# Design review: a nanobody against a TlpA family protein disulfide reductase

The target is a TlpA family protein disulfide reductase from Sphingobacteriaceae, a thioredoxin-like protein. The binding site combines a helix rich in aromatic residues with neighboring loops and a tyrosine on a second helix.

Target sequence: MELSAQNLHSYKLITTKNDTLSRANLEEKIVLLNFWFIGCYPCMKEIPELNKIALSYKDRIMFIAISKDNSKEQINYFIKKFPFLFTQVLPNEELSKSLEITLYPTNILFNKDGKVVFKAEGYTENNLDSLKREIEKLIK

Starting binder, a 113-residue nanobody: EVQLVESGGGVVQPGGSLRLSCVASRIISVRGAMAWYRQTPGNQRDWLATILRDDSTLYADSVKGRFTVSRDNAKNTVYLQMNSLRPEDTALYYCRDEQHGYWGQGTLVTVSS

The predicted pose of the binder on its target:
Amino acid sequence: MELSAQNLHSYKLITTKNDTLSRANLEEKIVLLNFWFIGCYPCMKEIPELNKIALSYKDRIMFIAISKDNSKEQINYFIKKFPFLFTQVLPNEELSKSLEITLYPTNILFNKDGKVVFKAEGYTENNLDSLKREIEKLIK
Amino acid sequence: EVQLVESGGGVVQPGGSLRLSCVASRIISVRGAMAWYRQTPGNQRDWLATILRDDSTLYADSVKGRFTVSRDNAKNTVYLQMNSLRPEDTALYYCRDEQHGYWGQGTLVTVSS
């Protein structure tokens, strides 16, 4: 399904540390958004591989995880037990609807202009390999 | 048709204990992620505890050390053991199937002297 995506830079994202990520934080950056929730078994299986990606591309890509419906407390306690190296963002229904998020996990890659260049739904080895290839295209 | 039914609520004195049960209908399996929440009038539901598919558990700070979530897969039942109860634990308690988002109807716990 082709996304009728809006520009990521038009959204304000609230982190679990109560920081706001807005245009000034997001412009001129390659961004990977991960949509997940606590209790999503394939999401949880994917996290170790996402952590490897976050370490491999540290300082080159902004890594953001957005929960479907978890509170700040739930996320903070989960992270204490299960490391997840992405910046944790609270639910944002407007963004989720705009990006047509219906399956979990979903990973979406945005270029420096805030436009979608890749979307992968579900946890598969092929999806992770494709994500890495798309990241390499943008970095080069 | 899909039901989670909580029971075990009641009136208890501060310092007392209660064990809540959440029995799932045959359509819901408690083998996935299951959680307990509570709600006081006029407030959002507060998350308390989660048991994940691998039996790992997560607890809110307000109940850690006092409440224990567990399950019996054979009985399709999730439990919340509540110890050292305080007046602020007075609430309607719900279980939830975290994978699919189904809620129970709640069981009332009142902690008062």
């Amino acid at each position: 399904m082709e996304l009728s995506a809006q520009n990521l830079h038009s959204y304000k994202l609230i982190t679990t540390k109560n920081d706001t990520l807005s245009r000034a934080n997001l412009e001129e950056k390659i961004v990977l958004l991960n949509f997940w929730f606590i209790g999503c078994y394939p999401c949880m299986k994917e996290i170790p591989e996402l952590n490897k990606i976050a370490l491999s591309y540290k300082d080159r890509i902004m890594f953001i995880a957005i929960s479907k419906d978890n509170s700040k407390e739930q996320i903070n306690y989960f992270i204490k037990k299960f490391p997840f190296l992405f910046t944790q963002v609270l639910p944002n229904e407007e963004l989720s609807k705009s990006l047509e998020i219906t399956l979990y996990p979903t990973n979406i890659l945005f270029n420096k202009d805030g436009k979608v260049v890749f979307k992968a739904e579900g946890y598969t080895e092929n999806n992770l390999d494709s994500l890495k290839r798309e990241i390499e295209k943008l970095i080069k | 048709e899909v039901q989670l039914v909580e029971s075990g609520g009641g009136v208890v004195q501060p310092g007392g204990s209660l064990r809540l049960s959440c029995v799932a209908s045959r359509i819901i399996s408690v083998r996935g992620a299951m959680a307990w929440y509570r709600q006081t009038p006029g407030n959002q539901r507060d998350w308390l505890a989660t048991i994940l598919r691998d039996d790992s558990t997560l607890y809110a700070d307000s109940v850690k050390g006092r409440f224990t979530v567990s399950r019996d897969n054979a009985k399709n039942t999730v439990y919340l053991q509540m110890n050292s109860l305080r007046p602020e634990d007075t609430a309607l308690y719900y279980c939830r199937d975290e994978q699919h988002g189904y809620w129970g109807q709640g069981t009332l716990v009142t902690v008062s002297s």

Residues are numbered sequentially along each chain, not by an antibody scheme. All complexes are computed models, and the binding outcomes drawn from them are predictions rather than measurements.

The site's main helix presents E73, Q74, Y77, F78 and K81, with F82 just beyond its end. Target I38, G39 and Y41 form a second patch, and D69 offers a negative charge on a loop.

The starting binder covers much of this surface with CDR2: its L52, S56 and L58 lie along the helix and around target F82, while its R53 rests on target Y41. In the framework, binder W47 lies against the helix and Y37 hydrogen-bonds to target Q74. Binder A33 in CDR1 meets target G39, and R96 in CDR3 pairs with target D69. Each variant is built on the best design so far, called the template, and compared with it.

## S56->T/R96->Y

S56->T/R96->Y renders the binder far less potent in predicted binding. In the template, binder S56 touches target F82 and R96 forms a salt bridge with target D69. The variant has no reliable bound model. Losing the charge pair is a plausible cause, since tyrosine is neutral, but the effects of the mutations cannot be separated. Neither is kept.

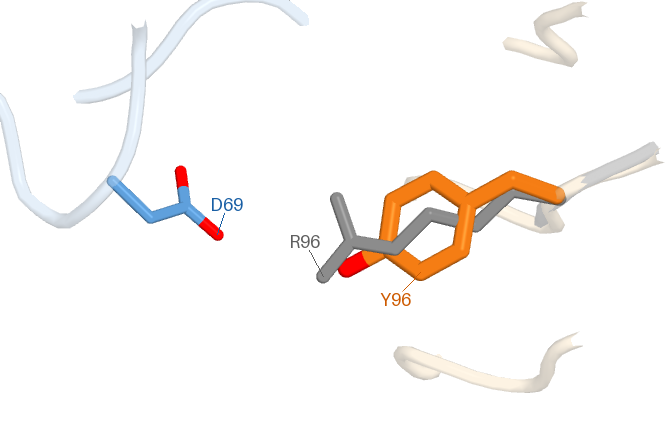
R96->Y near target D69, with the variant laid onto the template's pose, the old side chain in gray, the new one in orange and target residues in blue. Only one of the repeated predictions is pictured each time, with dashes for its possible hydrogen bonds; some don't hold up in repeat predictions, and the text doesn't count them.

## S56->F

With the template as the baseline, S56->F leaves predicted affinity about level. Serine at this CDR2 position contacts target F82, and phenylalanine reaches target K81 as well. A ring suits both an aromatic neighbor and the aliphatic stem of a lysine, yet the added contact brings no clear benefit. The template is unchanged.

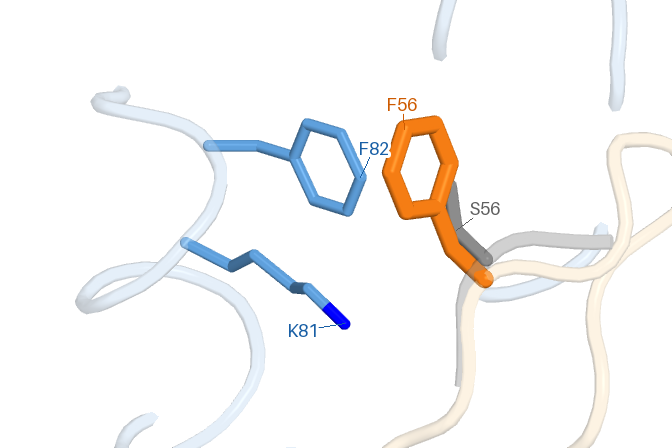
S56->F beside target K81 and F82.

## S56->V

The binder with S56->V is predicted to roughly match the template. Valine replaces the hydroxyl with a small, branched nonpolar surface and touches target K81 in addition to F82. The serine hydroxyl therefore seems dispensable, but valine offers no advantage and is not kept.

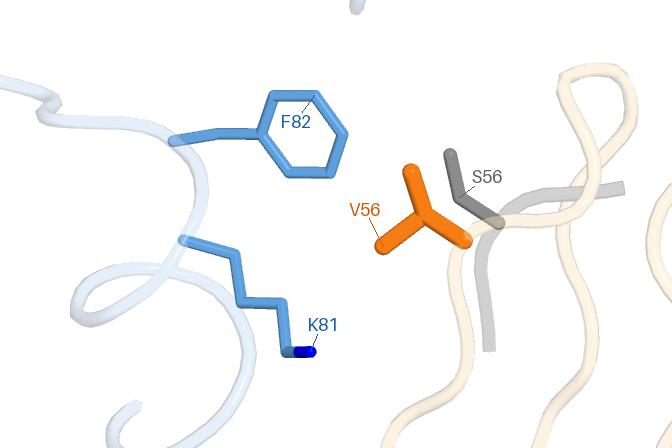
S56->V beside target K81 and F82.

## S56->M

S56->M has little predicted consequence for complex formation. Methionine is longer and more flexible than serine, but it settles against the same target residue, F82. In this template the position appears tolerant of quite different shapes, and the starting design stays in place.

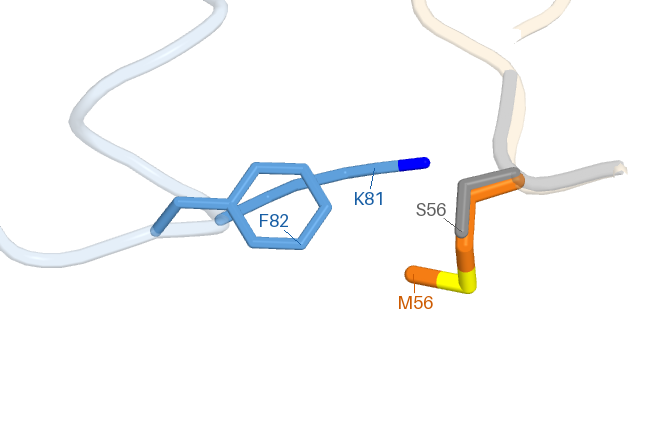
S56->M beside target K81 and F82.

## L58->M

For L58->M, predicted binding to the target is higher. Leucine at this CDR2 position lies against target Y77, F78 and K81. Methionine keeps the aromatic contacts, gives up K81 and reaches target I38 and Q74. Its unbranched chain probably fits better into the space between the helix and the I38 loop. This variant becomes the template.

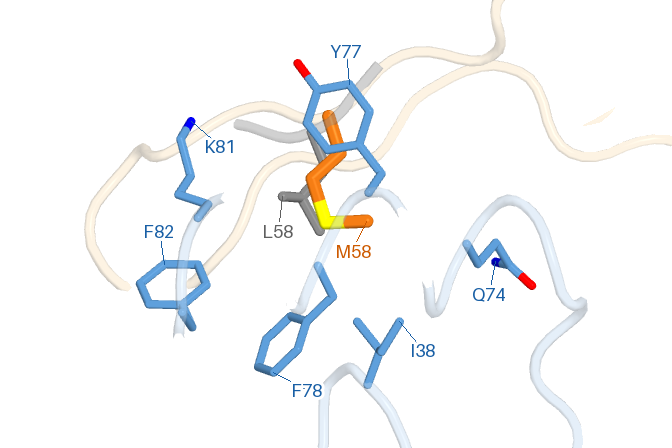
L58->M among target I38, Q74, Y77, F78, K81 and F82.

## L52->Q/R53->Y

L52->Q/R53->Y is predicted to make the binder much less potent. In the template's CDR2, L52 contacts target F82 and R53 lies against target Y41, whereas the variant cannot be placed on the target with confidence. Glutamine may be too polar for this nonpolar patch, or tyrosine may fail to reproduce the arginine's fit. Either could be responsible, and both are dropped.

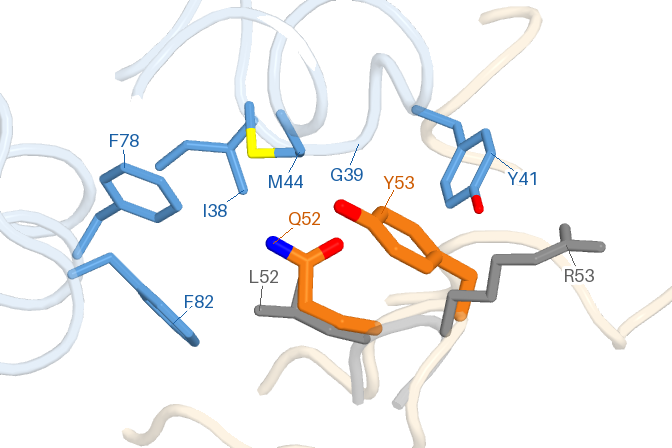
L52->Q/R53->Y with target I38, G39, Y41, M44, F78 and F82.

## S56->G

Relative to the template, S56->G sharply lowers predicted affinity. With M58 present, binder S56 only grazes target K81 and F82, so lost contacts hardly explain why the variant lacks a dependable pose. Glycine allows more backbone freedom and may loosen the CDR2 turn. Serine stays.

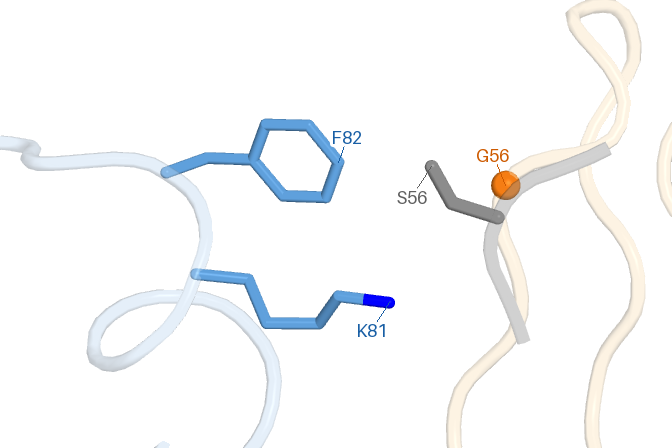
S56->G beside target K81 and F82.

## D54->N/M58->L

The binder with D54->N/M58->L is predicted to underperform the template by a wide margin. Restoring leucine trades the contacts with target I38 and Q74 for the earlier one with K81. Binder D54, also in CDR2, only skims target F82, and asparagine makes no lasting contact. Binder D61 gains a hydrogen bond and packing with target Y77, which evidently do not compensate. Undoing the methionine probably explains part of the loss, and removing the charge at 54 may add to it. Neither mutation is kept.

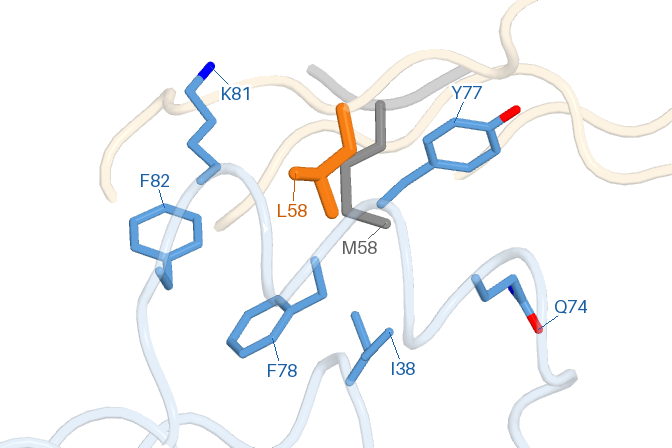
M58->L among target I38, Q74, Y77, F78, K81 and F82.

## S56->F on the M58 template

S56->F brings a predicted gain in complex formation. Where serine only brushes target K81 and F82, phenylalanine sits against both and also reaches target Y77. The gain comes even though binder L52 loses its contact with target F82 and binder T57 loses its backbone hydrogen bond to target K81.

The same mutation is neutral alongside L58, so its value depends on position 58. One reading is that methionine, by shifting away from K81, leaves the ring room to lie along the helix. F56 joins M58 in the template.

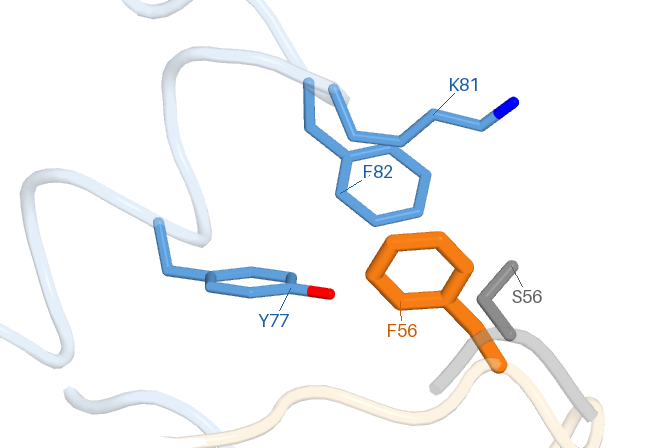
S56->F beside target Y77, K81 and F82.

## A33->Y

For A33->Y, predicted binding is far lower. The small CDR1 alanine sits against target G39, and the tyrosine variant yields no trustworthy complex. A contact with glycine implies a close approach to the target backbone, which probably leaves no room for a ring. Alanine stays.

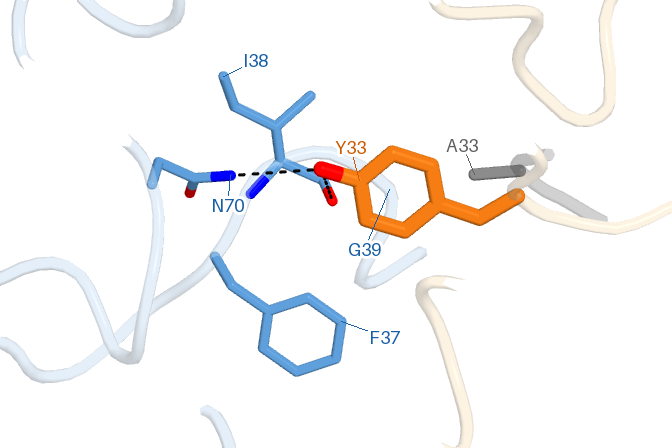
A33->Y near target F37, I38, G39 and N70.

## R31->S/G101->S

R31->S/G101->S renders the binder more potent in predicted binding. In CDR3, G101 has no stable contact with the target, while serine hydrogen-bonds to target K68. In CDR1, neither arginine nor serine at 31 engages the target consistently. Elsewhere, binder A33 moves from target G39 to Y41, and binder R53 gains a backbone hydrogen bond to that tyrosine. The new hydrogen bonds may explain the gain, but neither mutation can be credited alone. Both enter the template.

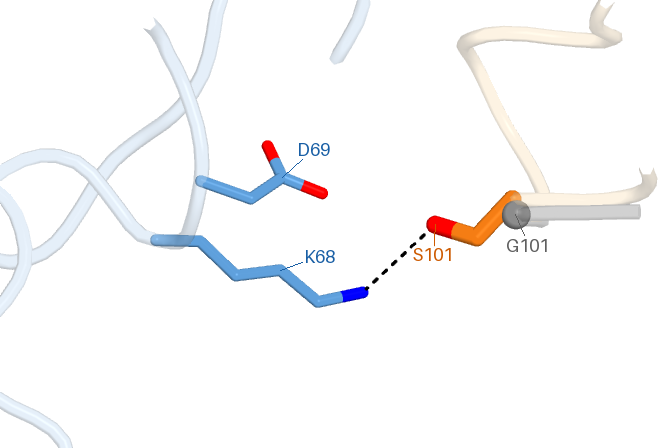
G101->S beside target K68 and D69.

## L52->K

Against the template, L52->K greatly lowers predicted affinity. Leucine makes only light contact with target I38, G39, Y41 and F78, and lysine is similarly loose against I38, M44 and F78. However, binder A33 loses its packing on target Y41, and binder R53 its backbone hydrogen bond there. A charge among these nonpolar residues is probably costly and may displace the neighboring loops. Leucine is retained.

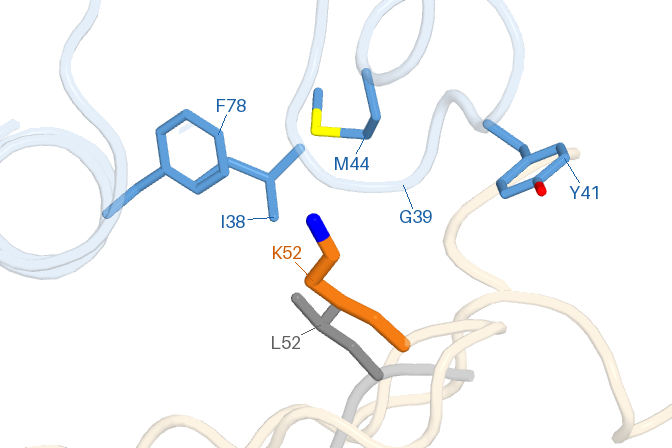
L52->K among target I38, G39, Y41, M44 and F78.

## R53->G

The binder with R53->G is expected to fall far short of the template. Arginine lies against target Y41 and makes a backbone hydrogen bond with it, while the glycine variant has no reliable pose. Removing the side chain probably costs both packing surface and loop stiffness. The template keeps R53.

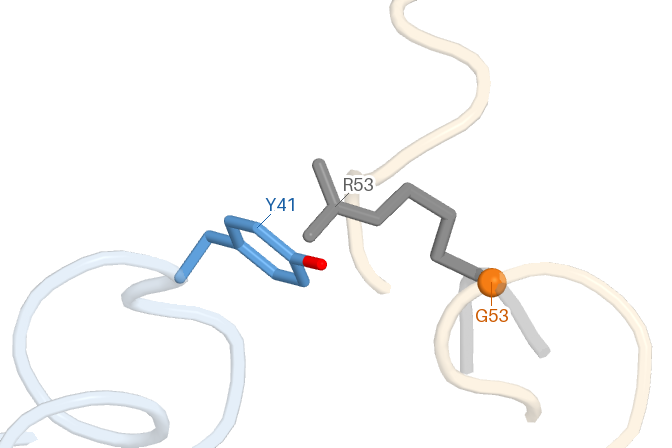
R53->G beside target Y41.

## Y59->A

Y59->A makes little predicted difference to complex formation. Both tyrosine and alanine at this CDR2 position merely graze target Y77, which suggests that the ring adds little to the interface. The mutation is not carried forward.

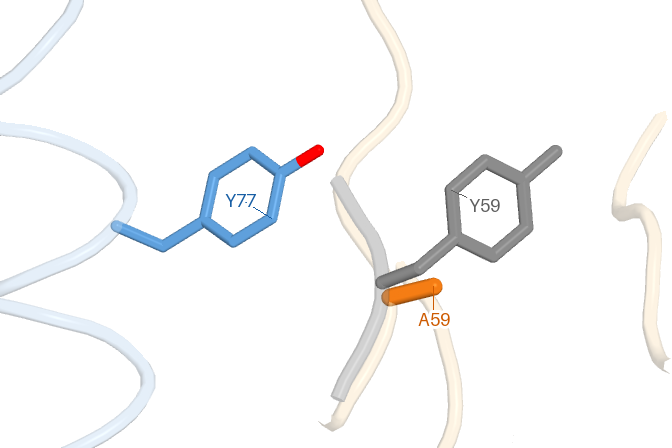
Y59->A near target Y77.

## S101->K

For S101->K, predicted binding is about steady. Lysine gives up serine's hydrogen bond to target K68, lies against target F37, K68 and D69, and forms a salt bridge with D69. Binder A33 also regains contact with target G39. However, binder E98 now sits near the like-charged target D69, and this repulsion, with the lost hydrogen bond, may offset the additions. Serine stays.

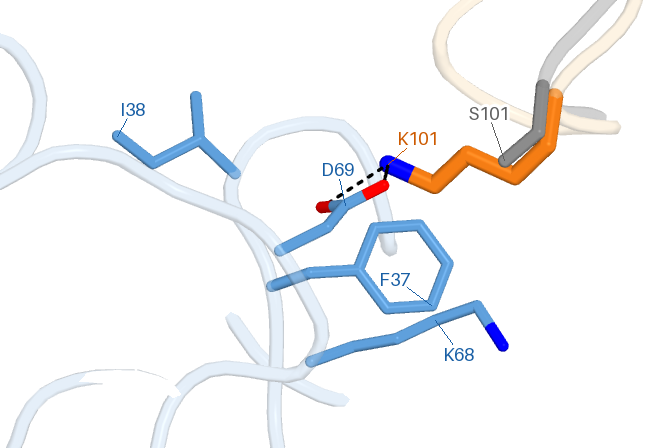
S101->K with target F37, I38, K68 and D69.

## Y59->F

Y59->F leaves the binder about as potent as the template in predicted binding. With or without its hydroxyl, the ring only brushes target Y77. This agrees with the alanine variant in suggesting a peripheral position, and tyrosine is retained.

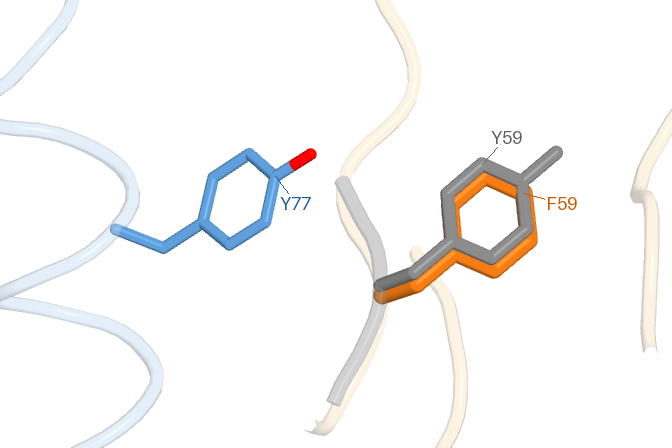
Y59->F near target Y77.

## The final design: R31->S/S56->F/L58->M/G101->S

The best design carries R31->S/S56->F/L58->M/G101->S. It is predicted to bind far better than the starting nanobody, and its interface is modeled with confidence.

Final binder: EVQLVESGGGVVQPGGSLRLSCVASRIISVSGAMAWYRQTPGNQRDWLATILRDDFTMYADSVKGRFTVSRDNAKNTVYLQMNSLRPEDTALYYCRDEQHSYWGQGTLVTVSS

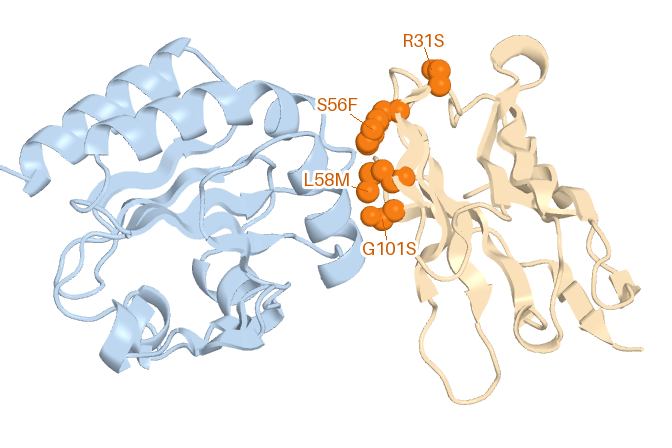
The whole final complex, with the target in pale blue, the binder in pale orange and the side chains that differ from the start as orange spheres.

## What the target wants from a binder

Along the target's main helix, the predictions favor a flexible nonpolar methionine at binder position 58, against target Q74, Y77 and F78, together with an aromatic ring at 56, against target Y77, K81 and F82. Binder Y37, W47 and D61 also contact this helix, though no variant tests them.

Around target Y41, the predictions favor a small residue at binder position 33, a nonpolar leucine at 52 and arginine at 53. At the charged loop, they favor keeping binder R96 paired with target D69, with serine or lysine at 101 as a polar partner. The evidence for R96, and for S31 and S101 over the starting residues, comes only from paired mutations. Position 59 tolerates both alanine and phenylalanine.

The changes to avoid are bulk at binder position 33, a positive charge at 52 and glycine at 53 or 56. Glutamine at 52, tyrosine at 53 or 96 and asparagine at 54 also merit caution, since each appears in a paired variant with much weaker predicted binding.